# Designing a minibinder against Malassezia ROT1

The target was Protein ROT1 from Malassezia: MGQVWACLLSLLLFVSTVRAQNKPYSGVADTLIEGTWSSGTGAVTTGPEFYNLVNNTFNVPSVPGQAYSFHMINKTHGYWEQALYIIQSNGTRPLGCYTAQLIWQHGNYTIFPDTSIRLDPFTADGRMQLLDTCGTNPNKIYYYSQSEVMKGYDITTYIHYNEPTYKLQLYQFDGQLKPPMYLRYKPPQMMPTQGLHMIMYGLM

The starting binder, a 70-residue miniprotein, was: DLREKYEKAEKELKKLMKSLGDKPKIKELIQQLIDNFDGPIIMPDDGDLTKEDEEILIKALAILDKYRSQ

Co-folded model of the target and the binder:
Amino acid sequence: MGQVWACLLSLLLFVSTVRAQNKPYSGVADTLIEGTWSSGTGAVTTGPEFYNLVNNTFNVPSVPGQAYSFHMINKTHGYWEQALYIIQSNGTRPLGCYTAQLIWQHGNYTIFPDTSIRLDPFTADGRMQLLDTCGTNPNKIYYYSQSEVMKGYDITTYIHYNEPTYKLQLYQFDGQLKPPMYLRYKPPQMMPTQGLHMIMYGLM
Amino acid sequence: DLREKYEKAEKELKKLMKSLGDKPKIKELIQQLIDNFDGPIIMPDDGDLTKEDEEILIKALAILDKYRSQ
Repeated sequence: MGQVWACLLSLLLFVSTVRAQNKPYSGVADTLIEGTWSSGTGAVTTGPEFYNLVNNTFNVPSVPGQAYSFHMINKTHGYWEQALYIIQSNGTRPLGCYTAQLIWQHGNYTIFPDTSIRLDPFTADGRMQLLDTCGTNPNKIYYYSQSEVMKGYDITTYIHYNEPTYKLQLYQFDGQLKPPMYLRYKPPQMMPTQGLHMIMYGLM
Repeated sequence: DLREKYEKAEKELKKLMKSLGDKPKIKELIQQLIDNFDGPIIMPDDGDLTKEDEEILIKALAILDKYRSQ
């Protein structure tokens, strides 16, 4: 191997180390939390496809995931909706049965100066289902209301095949990362932003 | 301030409970809402409630919401 081969190998290694320097764009315009954000392939989404208000039942998605929709009123306030389908791992069975949790909530949110977000649900509208495909327990649905604080968020943008691609990263109250979510719809696809069960029963 | 909101919610929820005849199951659920005024709500809805009882529970949850947030 001559000096020319040694120089070419050094150049290739140098190009590789430069290529490993990955700095995705971060930081976005003030209005970018608006929209529907979902994890993975987008099988879990907010809106009437997830929770059936007429029957008060969940439409179980094909795969687990998370979705959040935000409709901004202003920079600090707006409406949110949450759709969660989370597998509870019980992987001792060869047939792959499982338990899972389905959660639907919606309500008001507030963004604070430290970039934290408080999610306040409409109390009468939240639902949770414990799903057991192993057949040992009933599939119970619960009235569910859980306010939540995200410690922070950031939105990263990339150009992918001449299209902007937007990623939302939510940070849980303890700082741990939620699964990354990607912008699917703007304006958001979400349920009407009011106390839906109260309206359905004529209580408003 | 929080104590005042609790007391108003409790009064209104107990008024709702008194307006119910012999309905011990739904009254117990409403009492749980009073006891957990500022906490998370996790309550069963697995088919034990009639549609009438479900409407009463929705009323109770709405009363709670009125005083818990804004």

All structures and all effects on binding described here were inferred from computer predictions, and none was measured.

1. We begin with D45I+K51E, which was predicted to enhance affinity. Binder Asp45, just past the binder's strand, had made a backbone hydrogen bond to target Ile141 and touched Tyr143. Isoleucine kept both and added contacts with target Ile141 and Tyr142, a largely nonpolar surface that plausibly suited it better. Binder Glu51 only grazed target Tyr201, where lysine had made no steady contact. The credit could not be divided, and the pair became our reference.

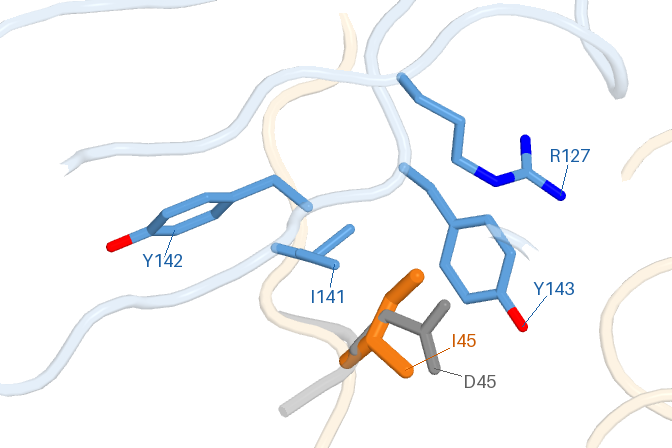
D45I is shown with target Arg127, Ile141, Tyr142 and Tyr143, with the old side chain gray, the new one orange and target residues blue. Each close-up shows one of several predicted models, with close polar atoms joined by dashes; some don't hold up in repeat predictions, and the text doesn't count them.

2. Carrying E55K, the design was expected to bind more strongly than the reference. Glutamate and lysine at this spot on the binder's third helix both lay against target Tyr201, while binder Lys59 lost its contact with target Leu203. Lysine can pair favorably with an aromatic ring, but the contacts alone did not explain the gain. E55K was kept.

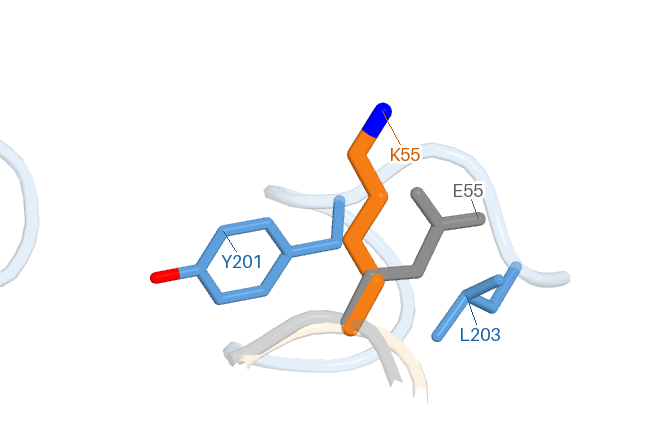
E55K is shown with target Tyr201 and Leu203.

3. Computationally, I41F+K55R+L57H bound far less favorably than the reference. Binder Ile41 had paired its backbone with target Ser145, Lys55 had met target Tyr201, and Leu57 had met target Tyr143. The new design could not be placed reliably on the target, so we had no new contacts to read and no single mutation to blame. It was discarded.

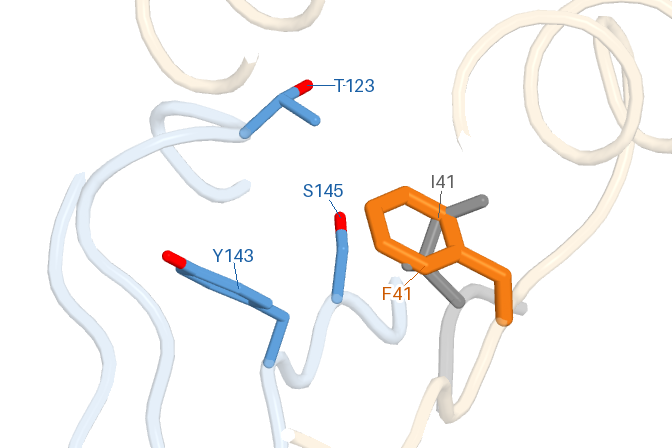
I41F is shown with target Thr123, Tyr143 and Ser145.

4. The prediction for M43I+A62R was a large drop in affinity. Binder Ile43 preserved methionine's backbone bond and packing with target Tyr143. Where binder Ala62 had touched only target Met198, arginine also reached Tyr201 and hydrogen-bonded to the backbone of His197. However, binder Ile58 lost target Met198 and Leu203, and binder Glu54 moved its hydrogen bond from target Tyr201 to Tyr143. The long arginine may have disturbed how the helix sat. Neither mutation was kept.

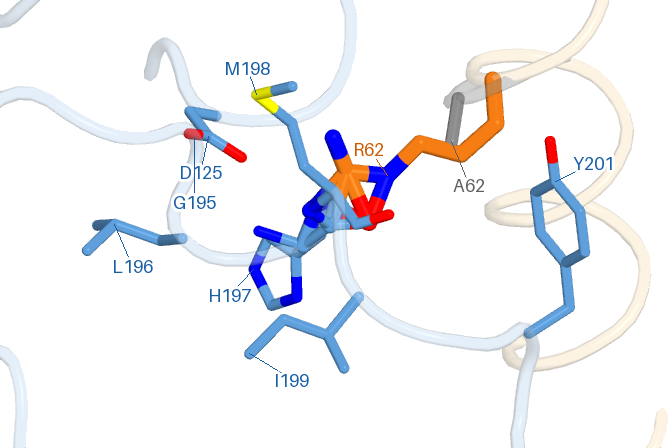
A62R is shown with nearby target residues, including His197, Met198 and Tyr201.

5. With E54R, the binder was modelled as weaker than the reference. Binder Glu54 had hydrogen-bonded to target Tyr201, whereas arginine merely brushed that residue and Tyr143. Binder Glu51 took up a bond to the same Tyr201, apparently without making up the loss. This suggested that a carboxylate, a good acceptor for a tyrosine hydroxyl, suited position 54, and glutamate stayed.

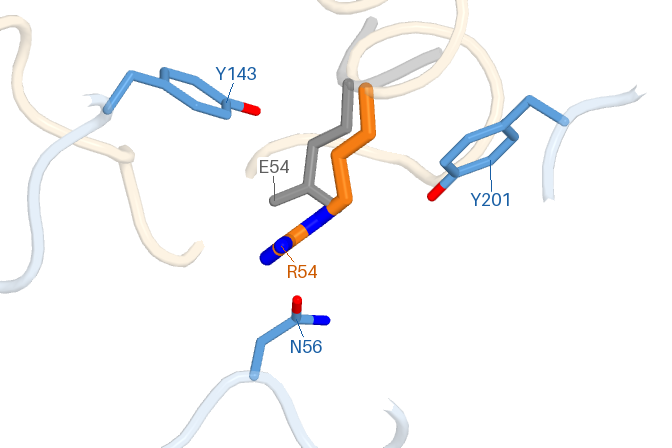
E54R is shown with target Asn56, Tyr143 and Tyr201.

6. In the calculations, I41T+E51D+L64F compared very poorly with the reference. Binder Thr41 retained the backbone bond and contact with target Ser145, and Asp51 remained at the fringe of target Tyr201. Binder Phe64 skimmed target Thr123, where leucine had made no steady contact. These small differences did not account for so large a loss, and the reference stood.

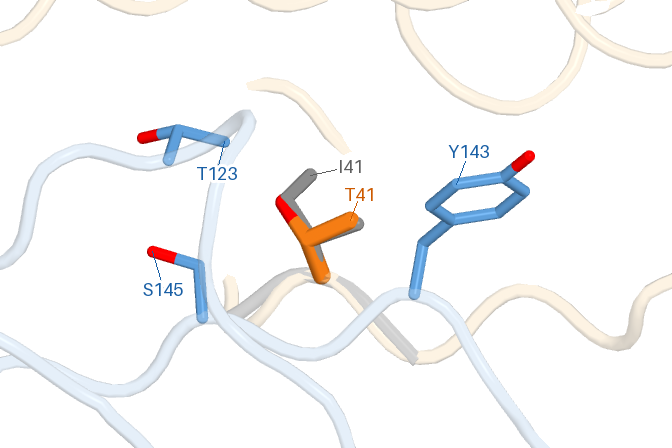
I41T is shown with target Thr123, Tyr143 and Ser145.

7. L57I came out as affinity-enhancing in the prediction. Both side chains, on the binder's third helix, rested against target Tyr143, so no new partner explained the gain. Isoleucine branches closer to the backbone and may simply have fitted the ring better. This design became the reference.

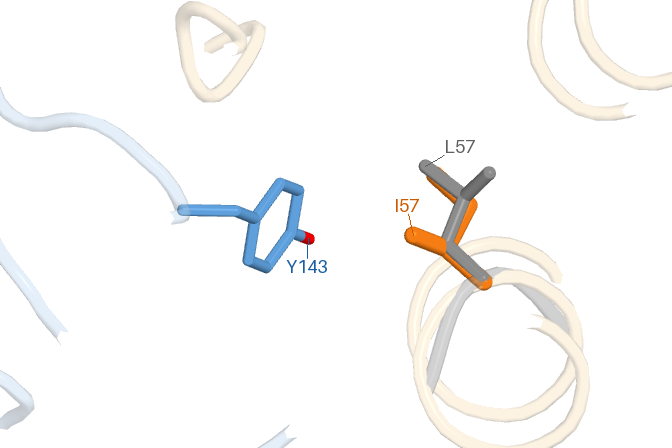
L57I is shown with target Tyr143.

8. Bearing I45P+I58V+A62K, the design was predicted to be a much weaker binder. Proline has no amide hydrogen to donate, and binder position 45 lost its backbone bond to target Ile141 along with most of its packing. Binder Val58 kept isoleucine's partners, target His197, Met198, Tyr201 and Leu203, and Lys62 still touched target Met198. The broken bond was a plausible cause, though it was not isolated. We kept none of the three.

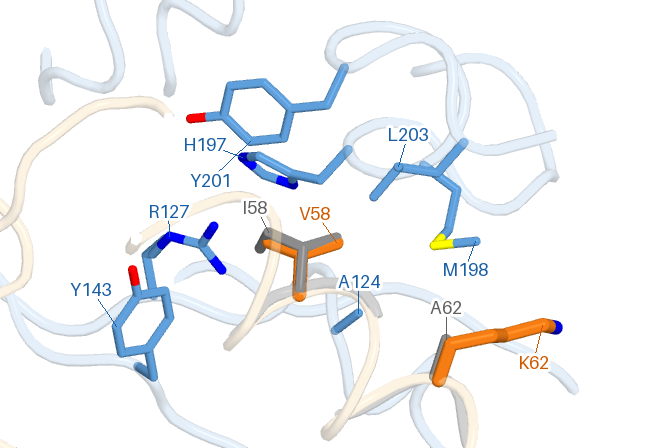
I58V and A62K are shown with nearby target residues, including His197, Met198, Tyr201 and Leu203.

9. Computationally, A62S bound comparably to the reference. Serine touched target Met198 just as alanine had, and its hydroxyl found no hydrogen bond across the interface. Binder position 62 thus seemed to tolerate a little polarity in a small side chain. With nothing gained, alanine stayed.

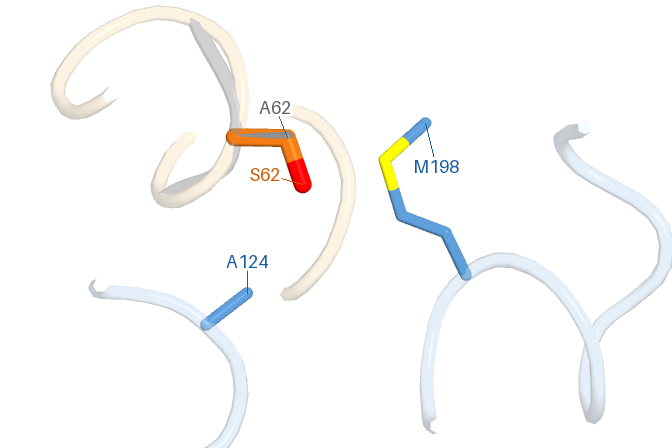
A62S is shown with target Ala124 and Met198, with the old binder laid onto the new pose.

10. M43I by itself was predicted to be affinity-neutral. Either residue on the binder's strand gave the same backbone bond and packing with target Tyr143. This pointed to A62R as the likely source of the loss in design 4, although the reference had since gained L57I. The mutation was not adopted here.

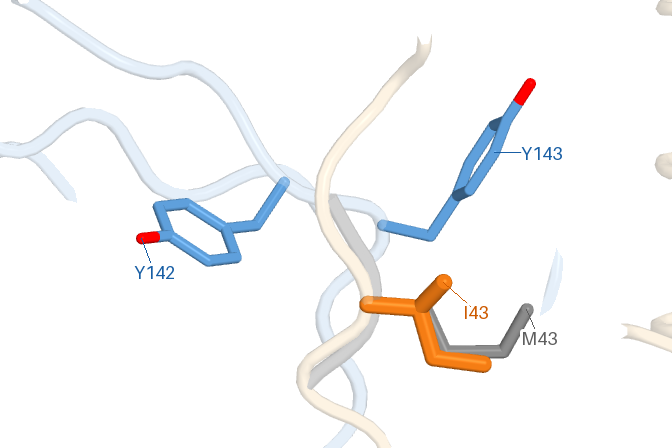
M43I is shown with target Tyr142 and Tyr143.

11. Carrying I45M+L61Y, the binder was expected to be far weaker than the reference. Binder Met45 kept isoleucine's contacts and also reached target Asn56. Binder Tyr61 met target Thr123, Ala124 and Tyr143, as leucine had, while binder Asp65 lost touch with target Phe122. A bulky ring may have crowded this site, but either mutation could have been responsible. Both were dropped.

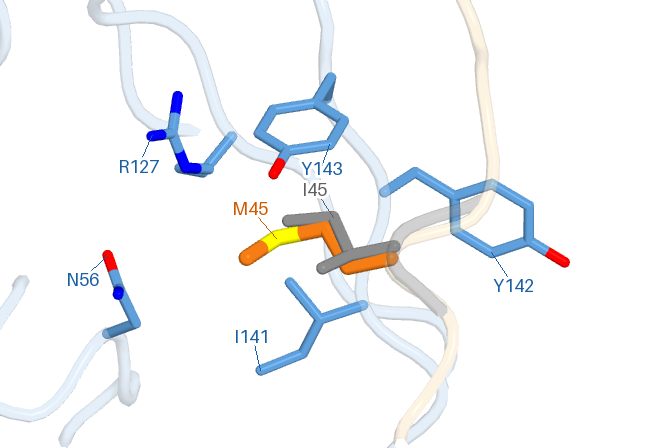
I45M is shown with target Asn56, Arg127, Ile141, Tyr142 and Tyr143.

12. In the model, L61K bound far less favorably than the reference. Binder Leu61 had nestled against target Thr123, Ala124 and Tyr143, and with lysine no dependable arrangement of the complex emerged. Burying a charge among these uncharged residues was probably costly. Leucine remained.

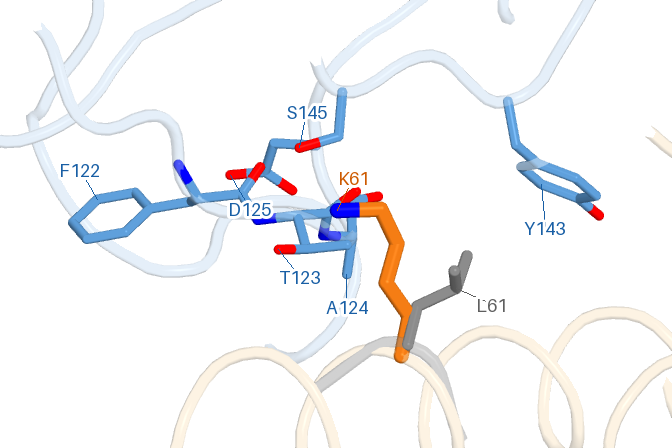
L61K is shown with nearby target residues, including Thr123, Ala124 and Tyr143, with the variant laid onto the earlier design's pose.

13. For P40I+M43I+L61M, the forecast was enhanced affinity. Binder Pro40 had only skirted target Ser145 and Gln146, whereas isoleucine settled against Gln146. Binder Ile43 and Met61 kept their predecessors' partners. Elsewhere, binder Leu29 reached target Tyr143, Ile58 reached target Ala124, and Arg68 hydrogen-bonded to target Thr123. Since M43I alone had been neutral, the gain probably involved one or both of the other mutations. All three entered the reference.

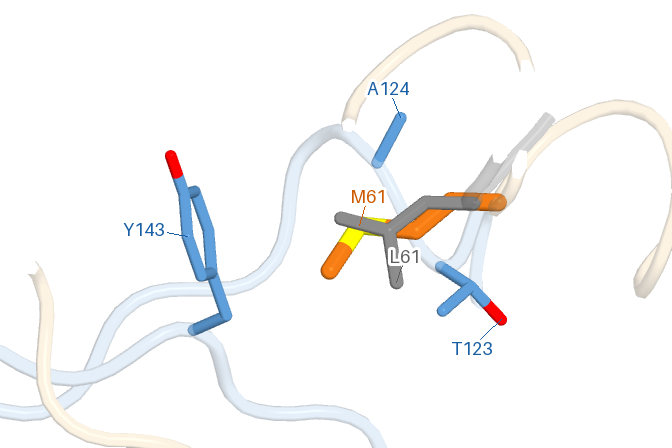
L61M is shown with target Thr123, Ala124 and Tyr143.

14. With D65E, the design was predicted to bind much more weakly. Binder Asp65 had hydrogen-bonded to both the backbone and the side chain of target Thr123. Glutamate still touched that threonine but made neither bond, and binder Leu29, Ile58 and Met61 lost their contacts with target Tyr143, His197 and Thr123, respectively. The charge was unchanged, so one extra methylene apparently spoiled the geometry. Aspartate was retained.

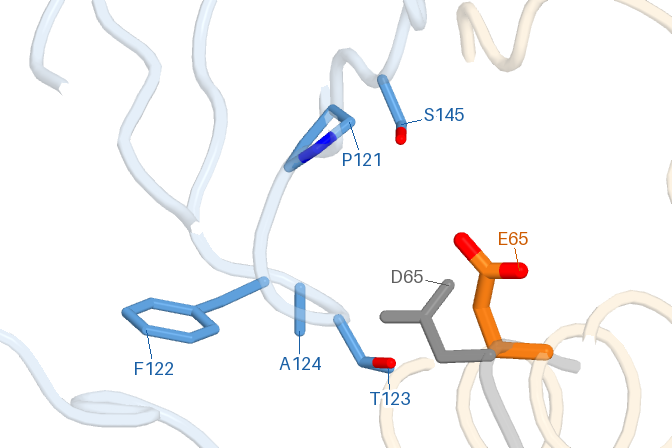
D65E is shown with target Pro121, Phe122, Thr123, Ala124 and Ser145.

15. Computationally, E54R+K55E+A62D bound unfavorably compared with the reference. Binder positions 54 and 55 had both engaged target Tyr201, and now neither held a steady contact. Binder Asp62 traded target Met198 for a hydrogen bond to His197, while binder Ile57 lost target Tyr143 and Ile58 lost target Met198. The result agreed with designs 2 and 5, leaving the effect of A62D unknown. The reference was unchanged.

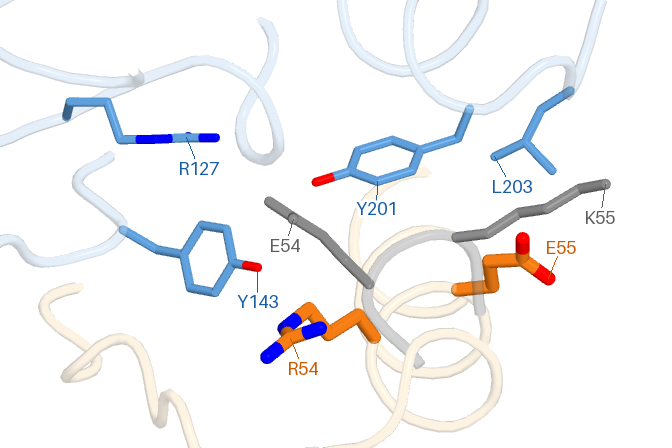
E54R and K55E are shown with target Arg127, Tyr143, Tyr201 and Leu203.

16. I58R+M61Y was predicted to reduce affinity sharply. Binder Ile58 had contacted target Ala124, His197, Met198, Tyr201 and Leu203. Arginine kept only Tyr201 and added Met200, and binder Glu54 lost its bond to target Tyr201. Binder Tyr61 kept methionine's partners. A long, charged side chain seemed a poor match for the mostly nonpolar pocket, but tyrosine at 61 had also appeared in design 11, so the blame remained uncertain. Neither was carried forward.

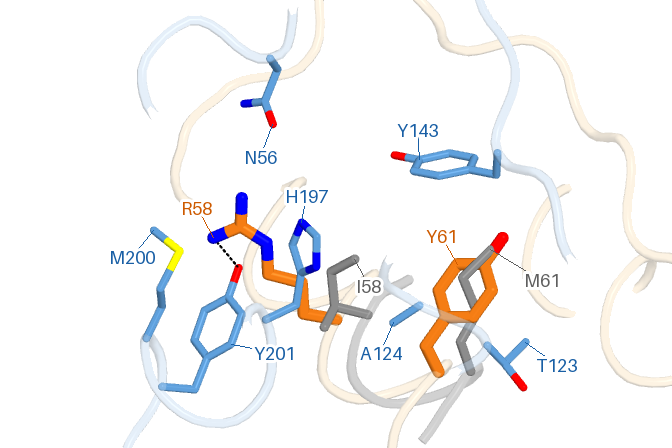
I58R and M61Y are shown with nearby target residues, including Thr123, Ala124, Tyr143, His197, Met200 and Tyr201.

17. Carrying I45Y, the design was expected to be a weaker binder. Tyrosine kept the backbone bond to target Ile141 and the contacts with Ile141, Tyr142 and Tyr143. Around target Tyr143, however, binder Leu29 lost contact and binder Glu54 gained a hydrogen bond. The larger ring may have unsettled the local packing, and isoleucine stayed.

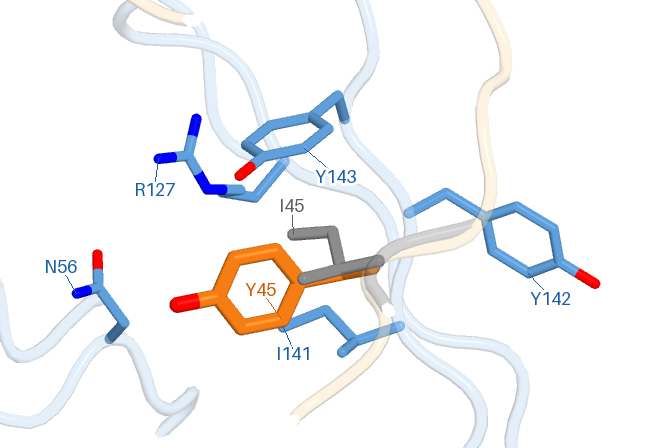
I45Y is shown with target Asn56, Arg127, Ile141, Tyr142 and Tyr143.

18. In the calculations, P44E bound about as well as the reference. Glutamate on the binder's strand kept proline's contact with target Tyr142 and added a salt bridge to target Lys140. Such bridges often contribute little when water competes for both charges, which may have applied here. Proline was kept.

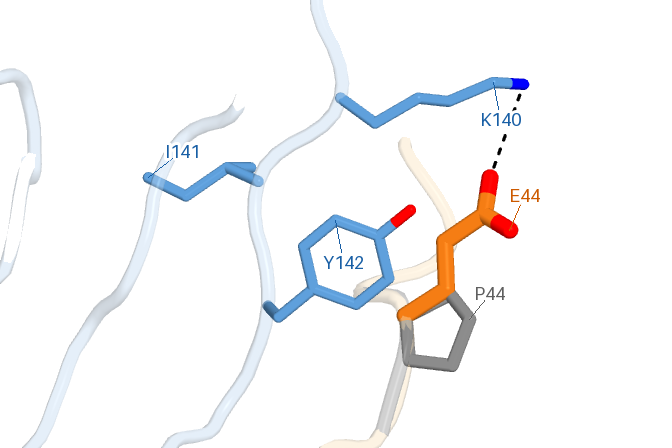
P44E is shown with target Lys140, Ile141 and Tyr142.

The best design overall was design 13, which carried P40I+M43I+D45I+K51E+E55K+L57I+L61M. It was predicted, with a confidently modelled interface, to bind far better than the starting design. Its sequence was: DLREKYEKAEKELKKLMKSLGDKPKIKELIQQLIDNFDGIIIIPIDGDLTEEDEKIIIKAMAILDKYRSQ

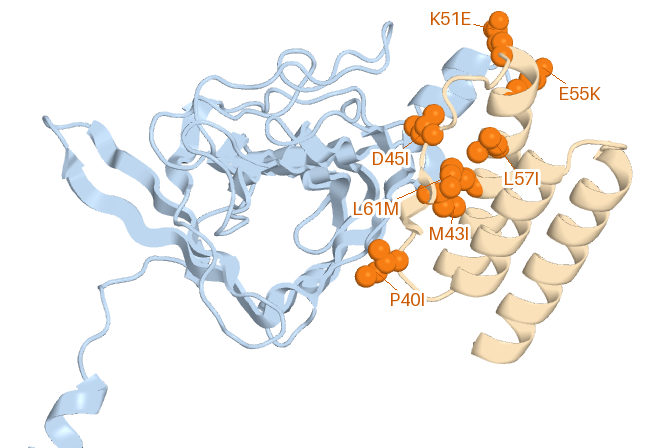
The final complex is shown with the target pale blue, the binder pale orange and the side chains that differ from the start as orange spheres.

So what did this target want? The predictions favored a binder strand paired with the target's strand, with backbone bonds from binder positions 41, 43 and 45 to target Ser145, Tyr143 and Ile141. Isoleucine served at all three, methionine did equally well at 43, and tyrosine was disfavored at 45.

On the binder's third helix, they favored aliphatic side chains: isoleucine at 57 against target Tyr143, isoleucine at 58 in the pocket by target Met198 and Tyr201, and leucine or methionine at 61. Position 62 did best small, as alanine or serine. Among the polar residues, they favored binder Glu54 and Lys55 beside target Tyr201, and the short Asp65 bonded to target Thr123.

The predictions argued against lysine at binder position 61, arginine at 54 or 62, and glutamate at 65. Proline at 45, arginine at 58 and tyrosine at 61 were also suspect, though seen only in combinations. An added hydrogen bond or salt bridge did not by itself ensure better predicted binding.